Designing a minibinder for a DtxR family repressor

The surface covered by this binder was a largely helical patch of phenylalanines and isoleucines, bordered by a tyrosine, two lysines and several polar side chains. It belonged to an iron (metal) dependent repressor of the DtxR family, from Lachnospiraceae. The 72-residue minibinder lay across it with two helices.

Target sequence: MEENFYTLKGYEIKNHSEFSHTMEDYLEMIYRIASKNQYIRVNELAQMLHVSPPSSSKMVKKIKEQGYVEFEPYGIIKLTKKGKKLGQYLLHRHDVLNKFFCYINHSKSELEMVEKIEHYINEETIYHVEEFLKKHCK

Starting binder: MSLELRRLLLRGLIRQADRAEDGEEDAEEAEKRINDYVEILAKMAEADPNGEDDDELEEEAMELFEEAESSQ

The predicted pose of the binder on its target:
Amino acid sequence: MEENFYTLKGYEIKNHSEFSHTMEDYLEMIYRIASKNQYIRVNELAQMLHVSPPSSSKMVKKIKEQGYVEFEPYGIIKLTKKGKKLGQYLLHRHDVLNKFFCYINHSKSELEMVEKIEHYINEETIYHVEEFLKKHCK
Amino acid sequence: MSLELRRLLLRGLIRQADRAEDGEEDAEEAEKRINDYVEILAKMAEADPNGEDDDELEEEAMELFEEAESSQ
């Protein structure tokens, strides 16, 4: 049995309704970019997410208010420890689902499907799918 | 897992997500159904990797699909 990533990190969020699906998309992308650099700019985030800079800035402020990022003047974003934990989980969830649907459909990518449904998948289901993949995809 | 059943489950999964995103479905119910679809897909893939049937799983999958269609 793997480490209990599920109980320690994913459930620190009060519930999914307080952290919107859009916020999840933003935080996941912030984590992807931040894994290469320690800081990212809100305009870079807007470009990667295909949204306007004002929309990106507004959403980043909401994410800051919940403690997941620090947001400096001039559009500099830095993940907090809390933000890194959740971002890591969101990316993991995305990757597990993509691998699963690729396995089911015998395809190389299922990003469109994953993006539609990932926000609804709970941590227990991700754990079960991950265990399935360990048995059948190594 | 049969190709037709896999297609129905995936279609139902996406439809539930679309309805929930549009506010046409109770979010808690949609979340439960979406997770059930994924769990059944995994069970079927494990039980029948070559597309041969498990009648009990097929019945469970059809009940889930029909329930989702009739609720809306």
């Amino acid at each position: 049995m793997e480490e209990n990533f599920y109980t320690l990190k994913g459930y620190e969020i009060k519930n999914h309704s307080e952290f919107s699906h859009t916020m999840e998309d933003y935080l996941e992308m912030i984590y992807r970019i931040a894994s290469k650099n320690q800081y990212i700019r809100v305009n870079e985030l807007a470009q990667m997410l295909h949204v306007s800079p004002p929309s990106s800035s507004k959403m980043v402020k909401k994410i800051k208010e919940q403690g997941y990022v620090e947001f400096e003047p001039y559009g500099i974003i830095k993940l907090t420890k809390k933000g890194k934990k959740l971002g890591q989980y969101l990316l993991h969830r995305h990757d597990v689902l993509n691998k699963f649907f690729c396995y089911i459909n015998h395809s190389k990518s299922e990003l469109e499907m994953v993006e539609k449904i990932e926000h609804y998948i709970n941590e227990e289901t991700i754990y079960h799918v991950e265990e399935f993949l360990k048995k059948h995809c190594k | 897992m049969s190709l037709e059943l896999r297609r129905l489950l995936l279609r139902g999964l996406i439809r539930q997500a679309d309805r929930a995103e549009d506010g046409e479905e109770d979010a808690e119910e949609a979340e439960k159904r979406i997770n059930d679809y994924v769990e059944i897909l995994a069970k079927m893939a494990e039980a029948d990797p070559n597309g041969e049937d498990d009648d009990e799983l097929e019945e469970e999958a059809m009940e889930l699909f029909e329930e989702a269609e009739s609720s809306q």

Every structure here, and the effect of every replacement, was inferred from computer predictions rather than measured. Each round began from the best design so far, called the parent sequence, and was compared with it.

1. L13P, A17Q, E31R and N35L changed both binder helices. L13 had touched target F101 and I117, A17 and E31 had met target Y120, and N35 had hydrogen-bonded to target Y120, N122 and T125. Predicted affinity fell sharply, and no reliable complex emerged. Proline may have disrupted the first helix, and leucine cannot supply asparagine's side-chain hydrogen bonds.

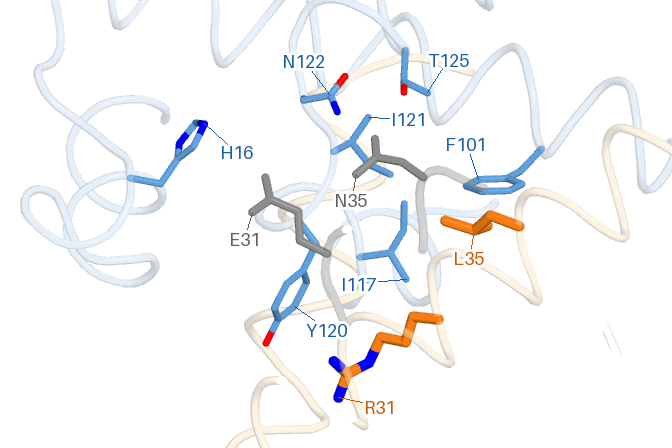
N35L and E31R overlaid on the parent's pose near target Y120, N122 and T125, with old side chains gray, new ones orange and target residues blue. Here and below, any dashes link polar atoms that lie close in one sampled model; the text goes by what most predictions agree on, which may be fewer bonds.

2. E21K and E39M replaced two binder glutamates, hydrogen-bonded to target Y120 and H128 respectively. Predicted affinity held about level, and the parent sequence was kept. K21 only grazed Y120, while M39 still rested against target T125 and H128, suggesting that these glutamates' hydrogen bonds were dispensable.

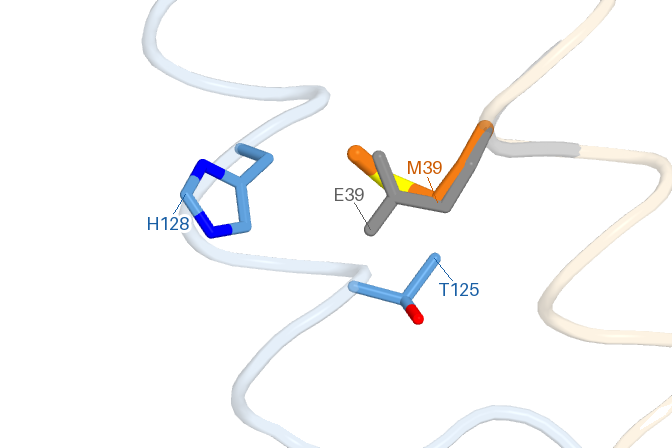
E39M beside target T125 and H128.

3. Binder A45 and E46 both lay against target F132, and E46 formed a salt bridge with target K135. A45G with E46L was predicted to diminish binding greatly. The binder's position became uncertain, perhaps because glycine loosened the helix while leucine removed the charge pair.

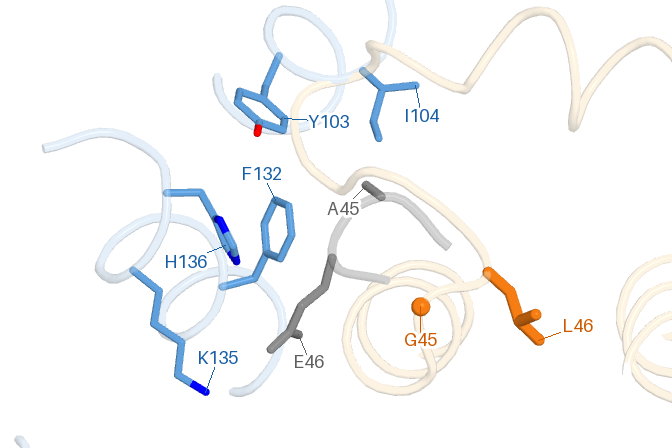
E46L and A45G overlaid on the parent's pose near target F132 and K135.

4. A20E, E21L, V38A and L41Y came together. Binder A20 and E21 had contacted target Y120, while V38 had touched target T125 and L41 target F100. Predicted affinity fell steeply. With no dependable structure to inspect, a gap at position 38 and crowding at 41 were only possible explanations.

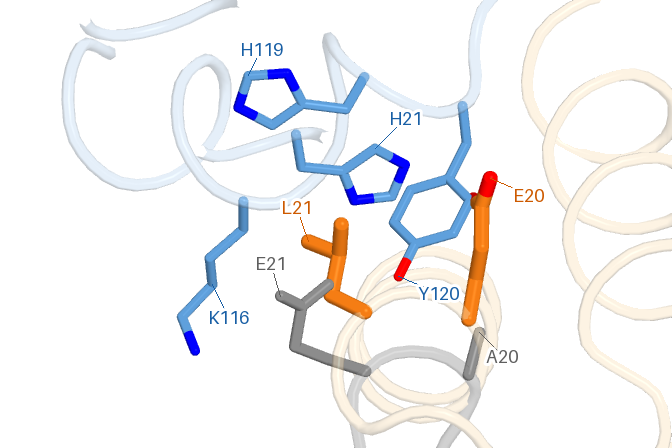
E21L and A20E overlaid on the parent's pose near target K116 and Y120.

5. D18N, E21R, N35M and E46Q altered the binder's polar contacts: salt bridges from D18 and E46 to target K116 and K135, and hydrogen bonds from E21 and N35 around target Y120. The set was predicted to diminish binding severely, leaving the arrangement unresolved. Removing both charge pairs along with the asparagine amide may have cost too many anchors.

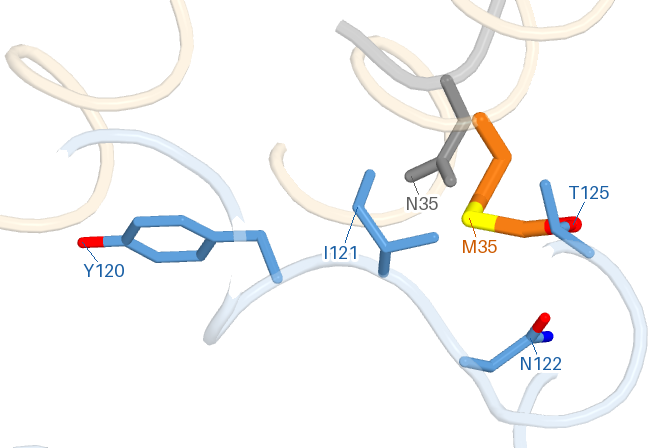
N35M with target Y120, I121, N122 and T125.

6. R6K and L13Y changed the first helix, where R6 touched target I104 and hydrogen-bonded to its backbone, and L13 met target F101 and I117. Predicted affinity fell a long way. K6 preserved both interactions, but Y13 hardly reached its partners. That pointed to the larger, more polar tyrosine as a poor fit, although it was not tested alone.

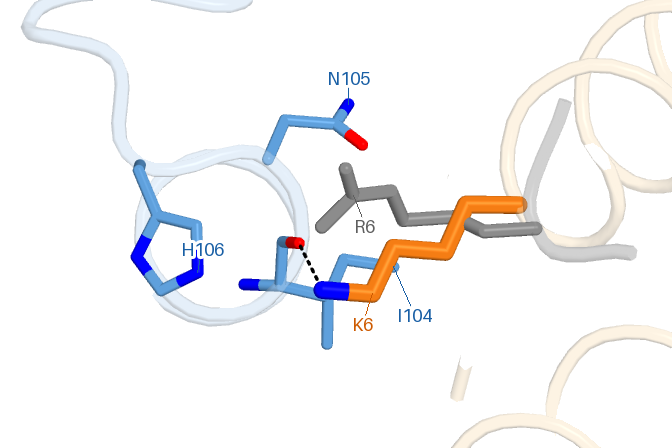
R6K beside target I104 and N105.

7. This round combined M1I, A17L, N35M and E46P. Binder M1 had no lasting contact, A17 and N35 had engaged the region around target Y120, and E46 had met target F132 and K135. A large fall in predicted affinity followed, with no trustworthy placement. A proline within the second helix, added bulk at 17 and the missing amide were all plausible causes.

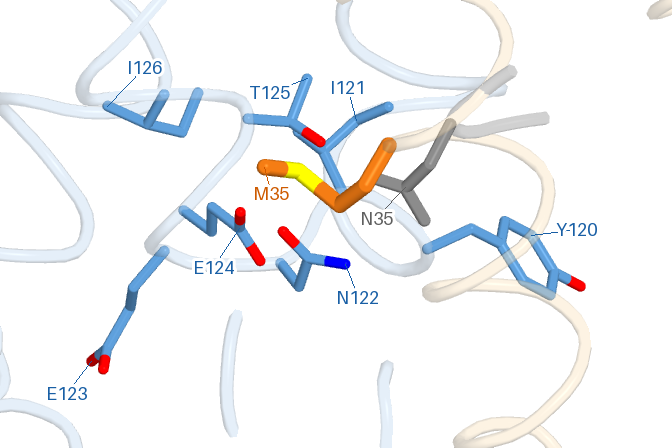
N35M overlaid on the parent's pose near target Y120, N122 and T125.

8. I34L and A42F changed the second helix, where I34 leaned on target Y120 and A42 on target F100. The pair was predicted to diminish binding. L34 kept its partner, but F42 met target F132 instead of F100, and binder E39 stopped packing against target H128. The ring may have been too large for the space near F100.

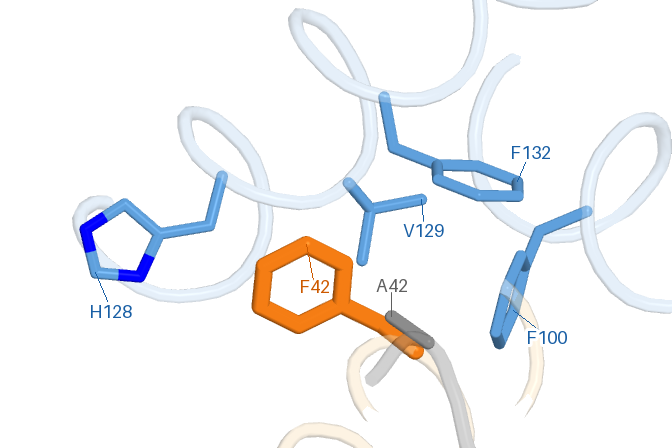
A42F among target F100, H128, V129 and F132.

9. L10D and I14V replaced binder residues that touched target F101 and M113 (L10) and target K116 (I14). Predicted affinity was essentially unchanged, so the parent sequence stayed. D10 kept M113 and hydrogen-bonded to target N105, while V14 reached M113 and K116. These and other new contacts may have offset lost packing against target F101 and I104.

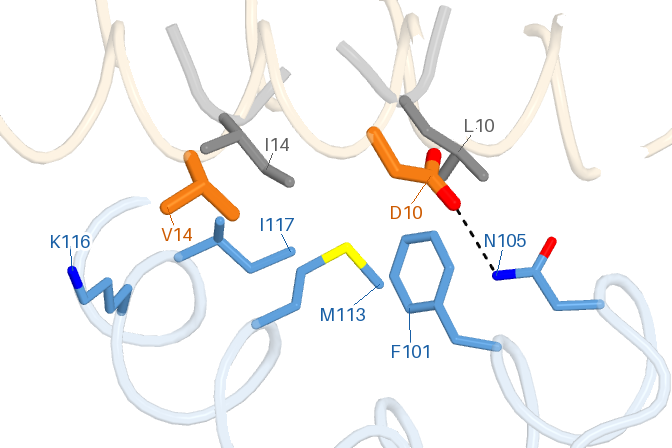
L10D and I14V with target F101, N105, M113 and K116.

10. L13N and N35T revisited the binder's leucine against target F101 and I117 and its asparagine bonded to target Y120, N122 and T125. Predicted affinity fell heavily. N13 retained only I117, and T35 touched T125 without those hydrogen bonds. New packing by binder A30 and I34 apparently could not compensate.

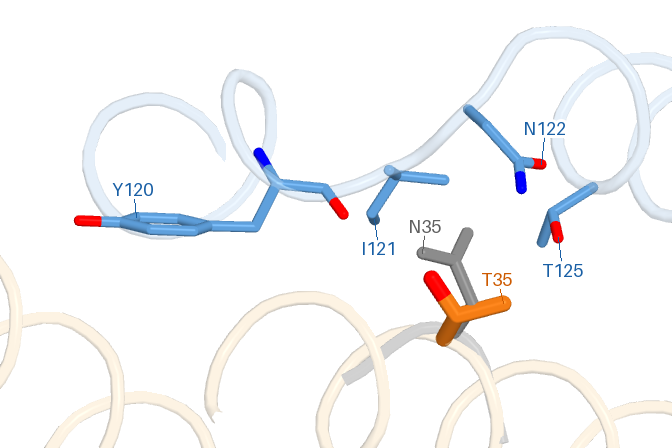
N35T near target Y120, N122 and T125.

11. A17L enlarged a binder side chain facing target Y120, and V38A shrank one facing target T125. Together they were predicted to diminish binding drastically. The binder could not be placed with confidence; leucine may have crowded a close approach, or alanine may have left a hollow.

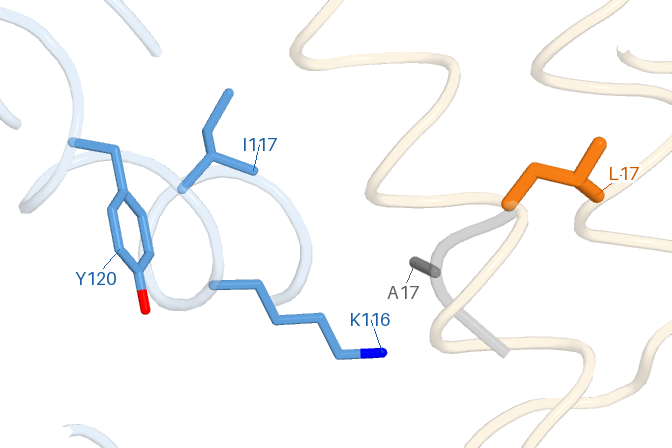
A17L beside target K116, I117 and Y120.

12. The replacements here were A20L, E31D, V38T and A42K. Binder A20 and E31 had touched target Y120, V38 target T125, and A42 target F100. Predicted affinity fell far below the parent's, and no clear binding mode appeared. Placing a charge and a hydroxyl near the target's hydrophobic patch was one possible cost.

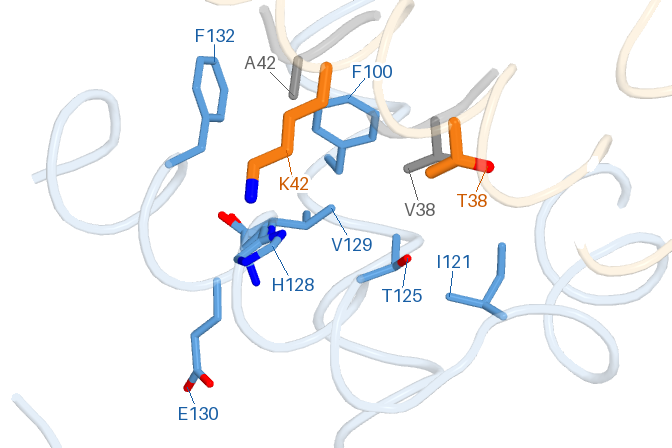
V38T and A42K overlaid on the parent's pose near target F100, T125 and V129.

13. L10F and L13F put rings in place of two binder leucines on target F101, while E31K and E39D changed residues on target Y120 and on T125 and H128, respectively. The combination was predicted to diminish binding strongly. The modelled complex was too uncertain to explain why, though two rings a helical turn apart could have overfilled the space.

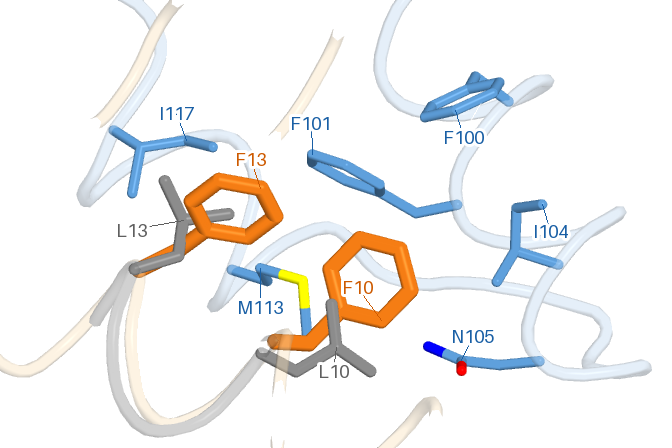
L10F and L13F with target F101, M113 and I117.

14. A42V and P49A both lay in the second helix, where A42 touched only target F100 and P49 had no consistent partner. Predicted affinity rose greatly, and this design became the parent sequence. V42 reached target F100, V129 and F132, and A49 met target H136. Valine probably filled a hydrophobic recess, and removing proline may have steadied the helix, but their contributions could not be separated.

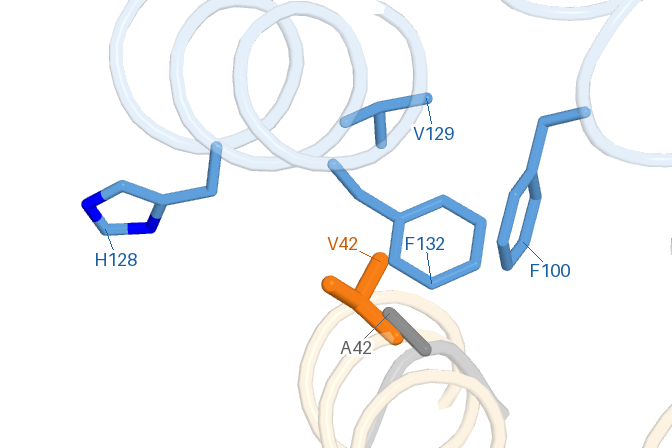
A42V among target F100, V129 and F132.

15. L3E, I14V, E21N and E31K were added to that parent. There, binder L3 had no regular contact, I14 touched target M113, E21 hydrogen-bonded to target H21 and Y120, and E31 rested on Y120. The set was predicted to boost binding and was carried forward. N21 packed against Y120 and hydrogen-bonded to it and to the backbone of target K116, against which binder A17 and D18 now also packed. E3 stayed free, and V14 and K31 kept the same partners. The shorter amide may have allowed a closer fit, although no variant isolated it.

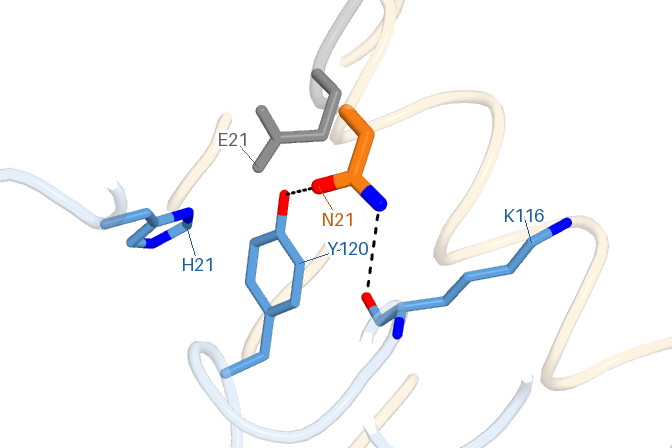
E21N with target H21, K116 and Y120.

16. L10E, A17D, N35F and V42L spanned the interface. On the target, binder L10 had touched F101, I104 and M113; A17 had met K116 and I117; N35 had bonded to Y120, N122 and T125; and V42 had contacted F100, V129 and F132. Predicted affinity fell sharply, and the parent sequence stood. E10 and D17 gained hydrogen bonds to target N105 and Y120, and L42 added target H128, but F35 made only glancing contact and binder N21 lost its bond to K116. The lost hydrogen bonds, along with new charges beside hydrophobic surface, probably outweighed the gains.

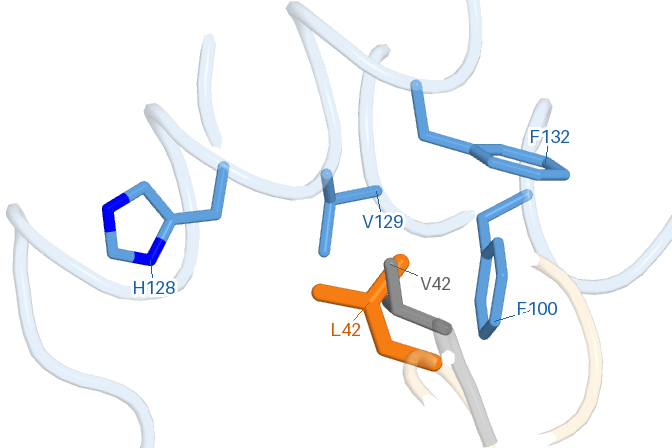
V42L among target F100, H128, V129 and F132.

The best design came from round 15 and carried L3E, I14V, E21N, E31K, A42V and P49A. Its predicted affinity was far above that of the start, and its interface was confidently modelled.

Final binder: MSEELRRLLLRGLVRQADRANDGEEDAEEAKKRINDYVEILVKMAEADANGEDDDELEEEAMELFEEAESSQ

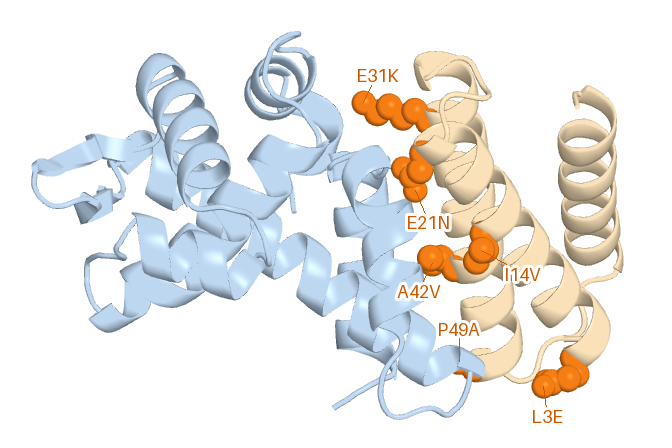
The whole final complex, with the target pale blue, the binder pale orange and side chains that differ from the start as orange spheres.

For this target, the predictions favored modestly sized aliphatic side chains over the hydrophobic patch. Binder L13 covered target F101 and I117, while binder L41, V42 and A45 together covered target F100, V129 and F132. Alanine at binder positions 17, 20 and 49 and valine at 38 rounded out the packing.

Among polar contacts, they favored binder N35 bonding to target Y120, N122 and T125, binder N21 beside target K116 and Y120, and acids at binder 18 and 46 opposite target K116 and K135. Binder positions 10, 14, 31 and 39 accepted some variation.

Every round that altered binder L13, A17, N35, V38 or E46 lowered predicted affinity greatly, though always alongside other replacements. The predictions therefore favored keeping those residues, and avoiding proline or glycine in the contact helices, aromatic rings at 13, and large or charged side chains at 42.